# A nanobody at the surface of a bacterial HIT protein

A glutamate on a β-strand stood out in this site, a negative charge among loops rich in nonpolar side chains. It belonged to the target, a bacterial HIT domain-containing protein, and the binder was a 124-residue nanobody. Every structure and binding verdict here came from computation, not measurement.

Target sequence: MDCIFCKIIANEIPSTKVFDSERLIVIEDISAQAPTHLLVIPKKHYDSILDCDDDLFMTEAIAAARELSKKYKVDEKGFRLVINTNEEGGQTVFHLHMHIIGGRQLTGQMG

Starting nanobody: QVQLVETGGGLVQPGGSLRLSCAASGFTGPALLQGWARQVPGKGLEWVSYILGNGKKRYQSSVKGRFTISRDNAKSTVYLQMNSLKPEDTAVYYCARLDGGSDSDGRIEYKLYWGQGTQVTVSS

Predicted structure:
């Protein structure tokens, strides 16, 4: 099975890229669940956070999330960061990615 | 079987207009993305414009303000209205559709479909 995020990184599938660095990209989710729904994606393929051996990825991902929260004006009202891991964690694409979700009232219910 | 069929290409003078149509058949469910890429002579494919499933539209910077993408779901057809055409818009235009669905393992499997292409030539 081909990885859609690897294809997006290679520009084989179009995306709206809002941040691009040596280690990661951030794109708008094609099936957005909120007015702001971004995906922070490492350029190297890891199936999940369990496989990620790059200690700097999470540092840079969080820094990008803070910067983008201001750009998308969700820093004051709030946003949520989510990493789904494996089937019961709700992971349906097996290339590590972190969601940034905001721009509306989110529920407090988890799962 | 699924199919995408482009129509509306042709020869037009600079400054002219064309409207491309992409008729879809055989697909089930909504598309994640529908749109247009073009093959400029001697170059690879480049994405021109697309509509997401939620109706959000995107345009390449070189065509923004001149091209308009639209969709008629009742006719299963996507349109590209091309105004103020320039010689550099000369290309074969392909419509494309991205689907996603769960496979037997519960993972999402993505498939990108292409039409046959239609020639657009902008020349004096």

Residues were numbered sequentially along each chain, not by an antibody scheme. In the starting model, the binder's Lys56 and Arg58 formed salt bridges with that glutamate, Glu28. Binder residues Leu33, Trp47, Tyr50 and Leu52 covered the target's Pro14 and Ile30, while CDR3 reached the target's Ile4 and its loop from Thr92 to Phe94. Each round mutated the current lead, the best nanobody up to that point.

## The Pro14–Ile30 patch and the Thr92 loop

In round 1, the variant L32Y, Y50G, L52W, L112H was predicted to be strongly affinity-lowering and was dropped. The binder's Tyr50 had rested on target Pro14 and its Leu52 on target Ile30, while its Leu32 and Leu112 only grazed the surface. The variant could not be placed reliably. Aromatic rings stack well against proline, so losing the tyrosine was one plausible cause, and crowding by tryptophan another.

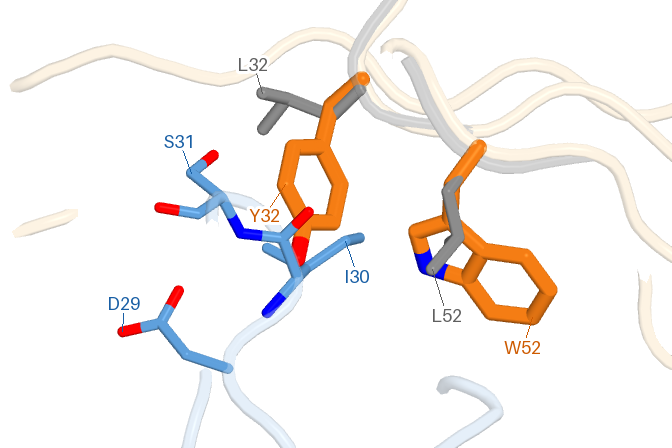
L52W and L32Y are overlaid on the earlier pose near target Asp29, Ile30 and Ser31, with old side chains gray, new ones orange and target residues blue. In every panel, a dashed line is a polar contact in that particular model; the text goes by what most predictions agree on, which may be fewer bonds.

Carrying S102L and I108Q in round 2, the binder was expected to attach more firmly, and it became the current lead. Its Ser102 had made no lasting contact, whereas leucine lay against target Thr92, whose methyl group suits a nonpolar partner. Binder Gln108 kept isoleucine's packing and backbone-to-backbone hydrogen bond with that threonine and also reached target Val93. Either mutation could have supplied the gain.

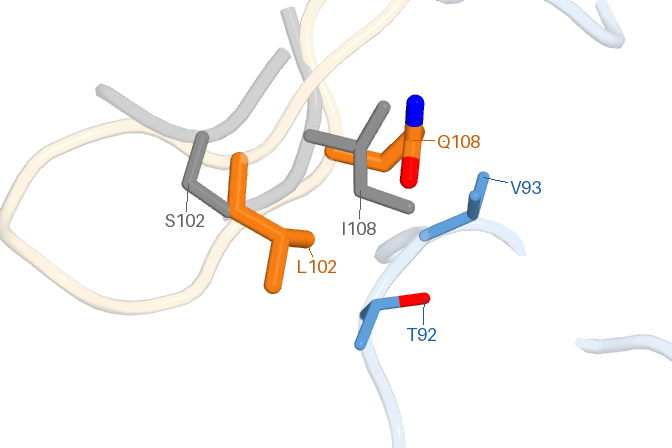
I108Q and S102L are shown with target Thr92 and Val93.

Round 3 introduced L52W, R58T, Y110I and L112I; relative to the current lead, predicted binding deteriorated sharply, and none was kept. Binder Arg58 had hydrogen-bonded to target Thr16 besides pairing with Glu28. The binder's Leu52, Tyr110 and Leu112 had met target Ile30, Ile4 and Ile13, respectively. No dependable pose emerged, but short, neutral threonine could not have replaced arginine's salt bridge.

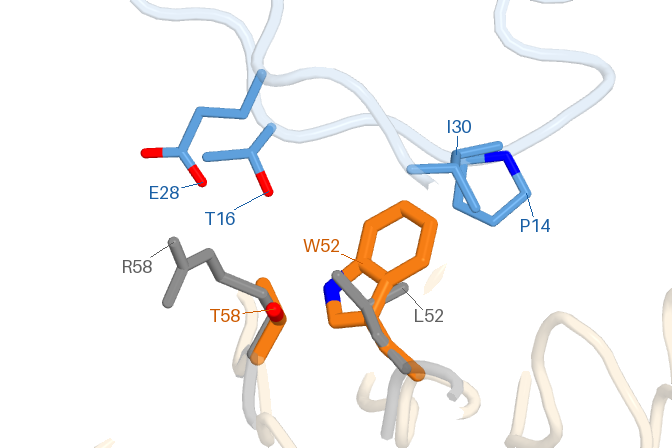
L52W and R58T appear beside target Pro14, Thr16, Glu28 and Ile30.

For this binder, round 4's L33F, G106L, R107I and Y110K greatly hindered modelled binding and were discarded. Binder Leu33 had spanned target Pro14 and Ile30, and in CDR3, Gly106 had brushed target Thr92, Arg107 had lain against target Phe94, and Tyr110 against target Ile4. The new arrangement was uncertain. A charged lysine facing isoleucine may have been costly, as may the added bulk at binder positions 33 and 106.

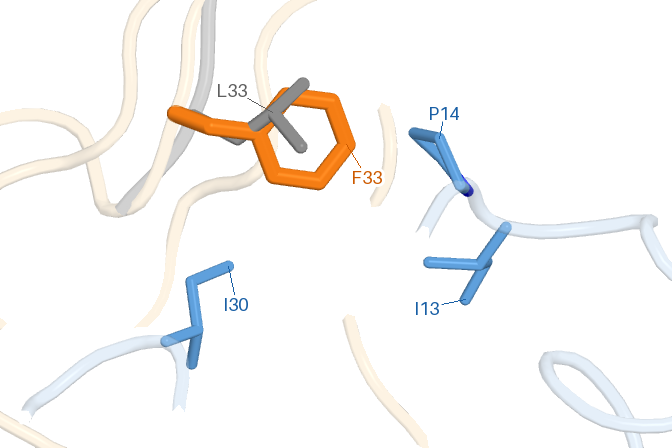
L33F is overlaid on the earlier pose beside target Ile13, Pro14 and Ile30.

## CDR3 and the surface around Ile4 and Val93

In round 5, the variant D103T, D105S, Y110F, K111S was computed to be affinity-enhancing and became the current lead. Binder Tyr110 had leaned on target Ile4 alone, while phenylalanine also reached Val93, which binder Gln108 gave up. Removing a hydroxyl plausibly suited this nonpolar surface. The other mutated positions held no steady contact before or after, but all lost a charge, so Y110F could not take sole credit.

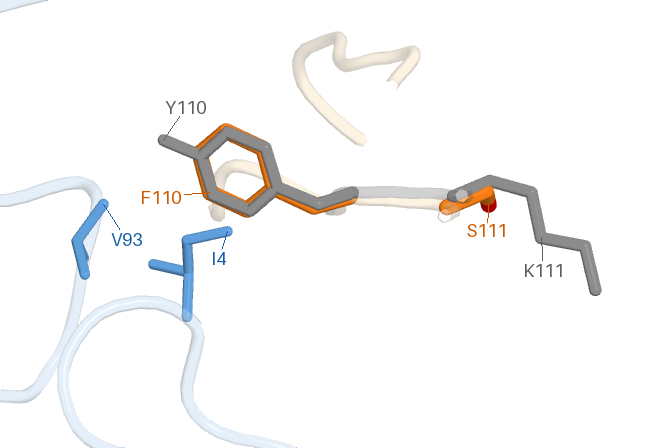
Y110F and K111S are shown with target Ile4 and Val93.

With G29K and Q108L in round 6, the binder was expected to attach far less firmly, so the current lead stood. Its Gly29 had made no regular contact, whereas its Gln108 had held target Thr92, making Q108L the likelier cause. No trustworthy pose remained. Nonpolar character alone was a poor explanation, since the starting binder had accommodated isoleucine there.

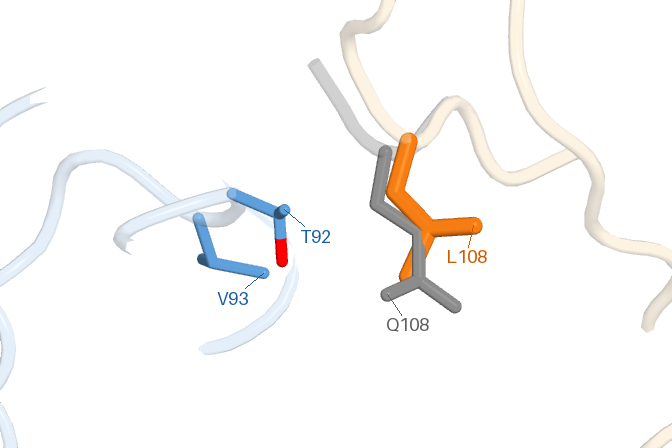
Q108L appears beside target Thr92 and Val93.

Round 7 introduced G101E; against the current lead, predicted binding improved, and the mutation was carried forward. Neither glycine nor glutamate at this CDR3 position touched the target consistently, so contacts did not explain the gain. Replacing a flexible glycine might have steadied the loop.

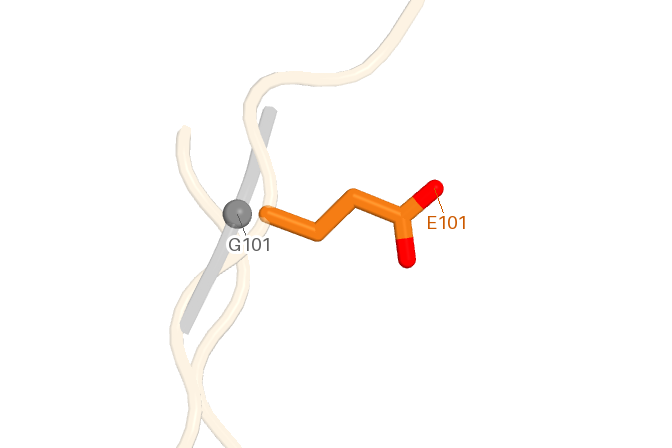
G101E is shown, with no target residue near enough to draw.

## From Glu28 across to Phe94

In round 8, L32F and K56H hindered modelled binding and were not retained. At binder position 32, phenylalanine met target Ile30 as leucine had. Binder His56, however, lost lysine's salt bridge to target Glu28 and found no other stable partner. Histidine is shorter and mostly uncharged at neutral pH, so the missing ion pair was the likelier cause.

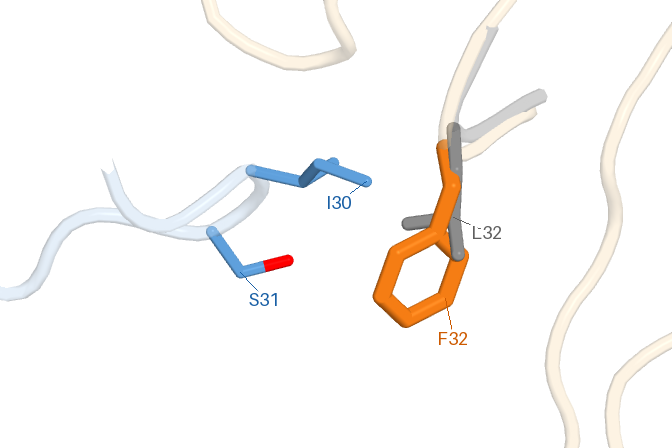
L32F appears beside target Ile30 and Ser31.

In round 9, the variant R107Y, F110Y was predicted to be affinity-lowering and was set aside. Binder Tyr107 kept arginine's contact with target Phe94. Binder Phe110 had by now covered target Met1, Ile4 and Val93, but tyrosine retained only Ile4. New packing by the binder's Leu33, Arg58 and Gln108, on target Ile30, Thr16 and Val93 respectively, apparently did not compensate. Like round 5, this suggested a preference for phenylalanine without isolating it.

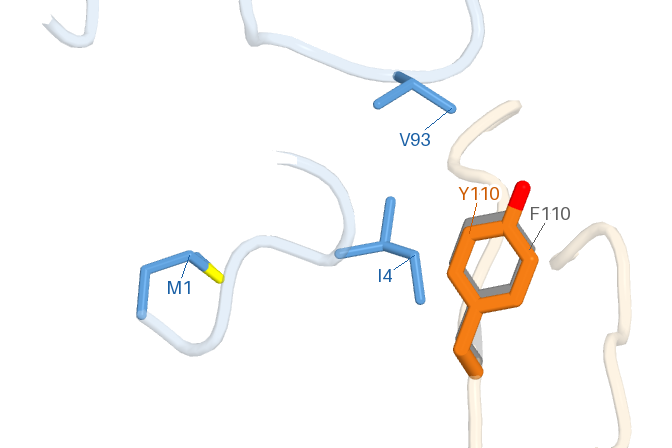
F110Y is shown with target Met1, Ile4 and Val93.

Carrying Q108H and F110M in round 10, the binder was expected to hold much less firmly, and the current lead stayed. Its Gln108 had gripped target Thr92, and its Phe110 had covered the nonpolar cluster around target Ile4. The variant found no convincing placement. Flexible methionine may have substituted poorly for a flat ring, or histidine may have fitted badly beside the backbone hydrogen bond.

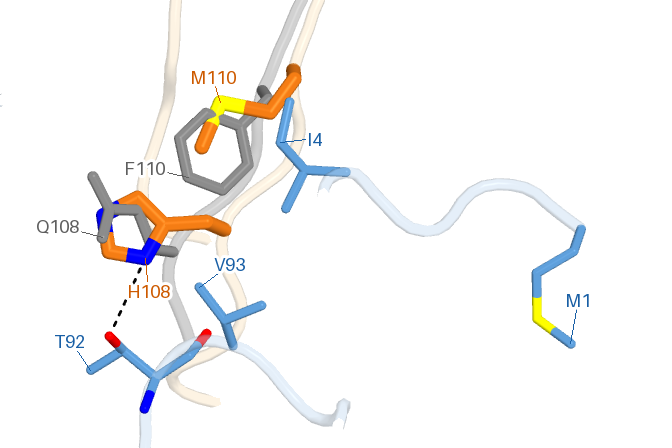
Q108H and F110M appear with target Met1, Ile4, Thr92 and Val93.

Round 11 brought Y50L, S105A, R107L and F110I; relative to the current lead, computed binding deteriorated steeply, and all were dropped. Binder Ser105 had merely skimmed target Glu87, but the binder's Tyr50, Arg107 and Phe110 had lain against target Pro14, Phe94 and the Ile4 cluster, respectively. Each of those three traded a planar group for a branched one, perhaps a poorer fit, though there was no reliable pose to check.

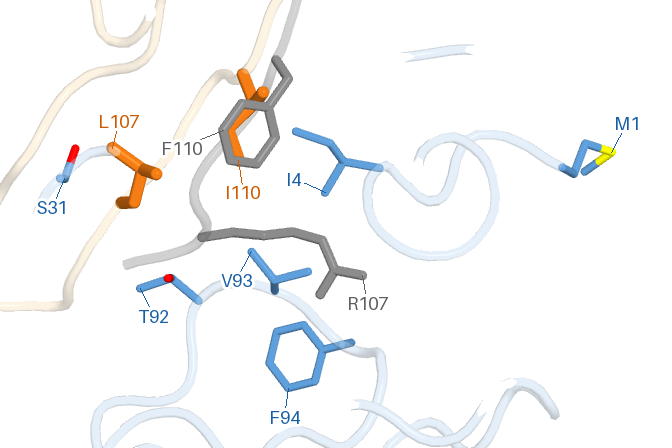
F110I and R107L are shown with target Met1, Ile4, Val93 and Phe94, among others.

For this binder, round 12's S105H, R107I, Q108H and L112R severely hindered predicted binding and were left behind. Its Ser105 and Leu112 had sat at the fringe of the interface, while its Arg107 and Gln108 had held target Phe94 and Thr92. The variant's position was unresolved. Changing both neighbors together may have loosened CDR3 from that target loop.

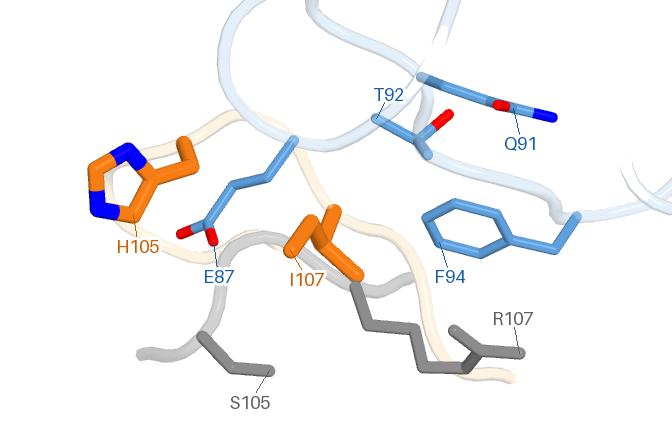
R107I and S105H appear near target Glu87, Gln91, Thr92 and Phe94.

## Around CDR1, CDR2 and CDR3

In round 13, the variant G29K was predicted to be roughly affinity-preserving, and the current lead was kept. Neither residue at this CDR1 position engaged the target steadily. Although obtained on a later lead, this result pointed to Q108L as the source of the loss in round 6.

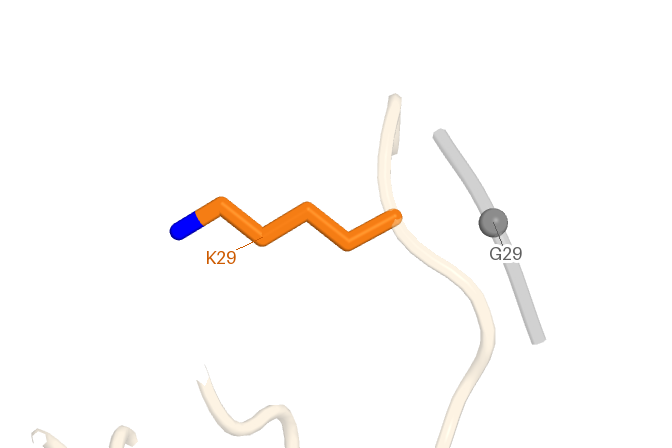
G29K is shown, with no target residue within drawing range.

Bearing Y50N, R58Y, Q108W and F110N in round 14, the binder was expected to attach far less firmly, and the set was rejected. The replaced residues had engaged much of the target site, including Pro14, Glu28, Thr92 and Ile4, and no credible pose survived. Small, polar asparagines probably suited the nonpolar patches poorly, and tyrosine lacked the charge for arginine's salt bridge.

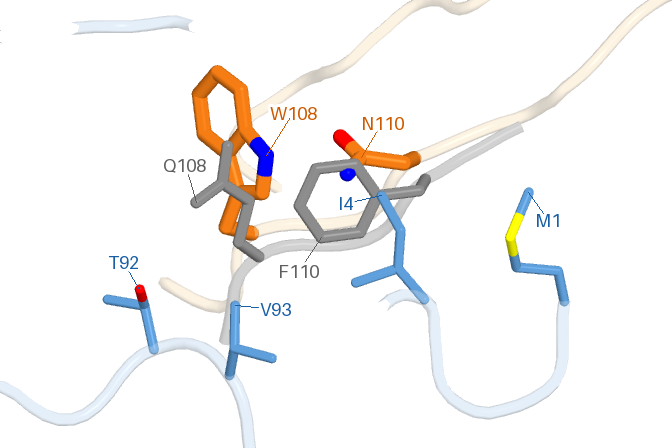
Q108W and F110N are overlaid on the earlier pose near target Met1, Ile4, Thr92 and Val93.

Round 15 introduced L32G, R58K, L102Y and G106R; compared with the current lead, modelled binding deteriorated greatly, and none was adopted. The binder's Leu32 and Leu102 had rested on target Ile30 and Thr92, its Arg58 had linked target Thr16 and Glu28, and its Gly106 had grazed target Gln91 and Thr92. Lysine kept the charge but lacked arginine's forked hydrogen-bonding group. Lost packing or crowding was equally possible, since the variant could not be positioned with confidence.

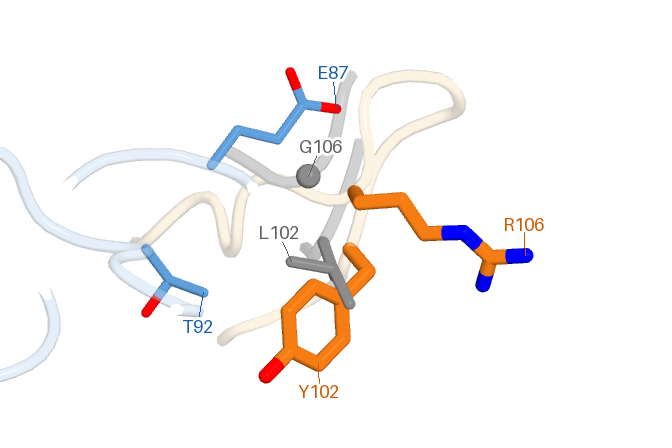
L102Y and G106R appear beside target Glu87 and Thr92.

In round 16, K56E and L98S strongly hindered predicted binding and were not kept. Binder Lys56 had paired with target Glu28, and binder Leu98 had pressed against target Ile13. With no dependable pose, the likely explanations were repulsion between the two glutamates and the loss of nonpolar contact on changing to serine.

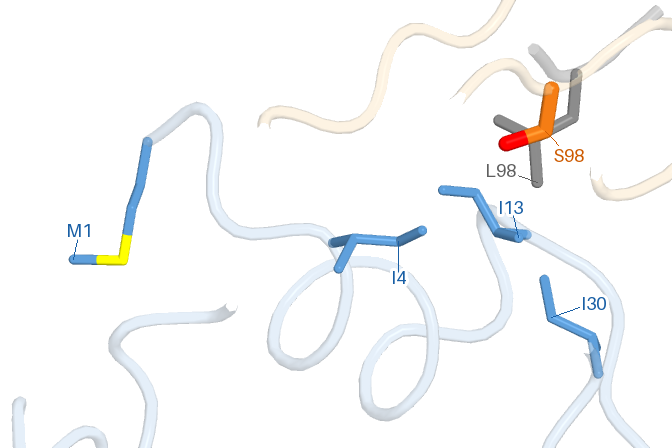
L98S is shown with target Met1, Ile4, Ile13 and Ile30.

## The whole interface

The best design was the lead from round 7, carrying G101E, S102L, D103T, D105S, I108Q, Y110F and K111S, all in CDR3. Its interface was modelled confidently, and its predicted binding was far better than that of the starting nanobody.

Final nanobody: QVQLVETGGGLVQPGGSLRLSCAASGFTGPALLQGWARQVPGKGLEWVSYILGNGKKRYQSSVKGRFTISRDNAKSTVYLQMNSLKPEDTAVYYCARLDGELTSSGRQEFSLYWGQGTQVTVSS

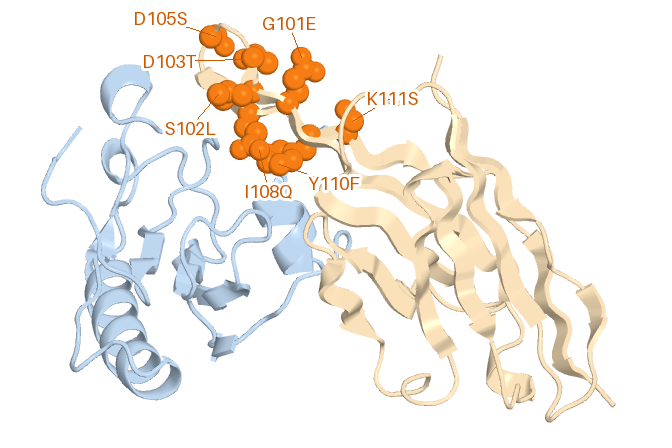
The final complex is shown with the target pale blue, the binder pale orange and side chains that differ from the start as orange spheres.

The predictions favored long, positive side chains facing target Glu28, namely binder Lys56 and Arg58. They favored keeping the binder's Leu33, Trp47 and Tyr50 around target Pro14, its Leu32 and Leu52 on target Ile30, and its Leu98 on target Ile13. Further along CDR3, they favored Leu102 and Gln108 at target Thr92 with the backbone hydrogen bond intact, Arg107 against target Phe94, and the nonpolar ring of Phe110 over target Met1, Ile4 and Val93. Binder Glu101 was preferred to glycine despite lacking a steady contact.

The predictions argued against removing or reversing the binder's positive charges at 56 and 58, giving up its rings at 50 and 110, or placing leucine or an aromatic residue at 108. Because most mutations came in groups, these position-by-position preferences remained inferences.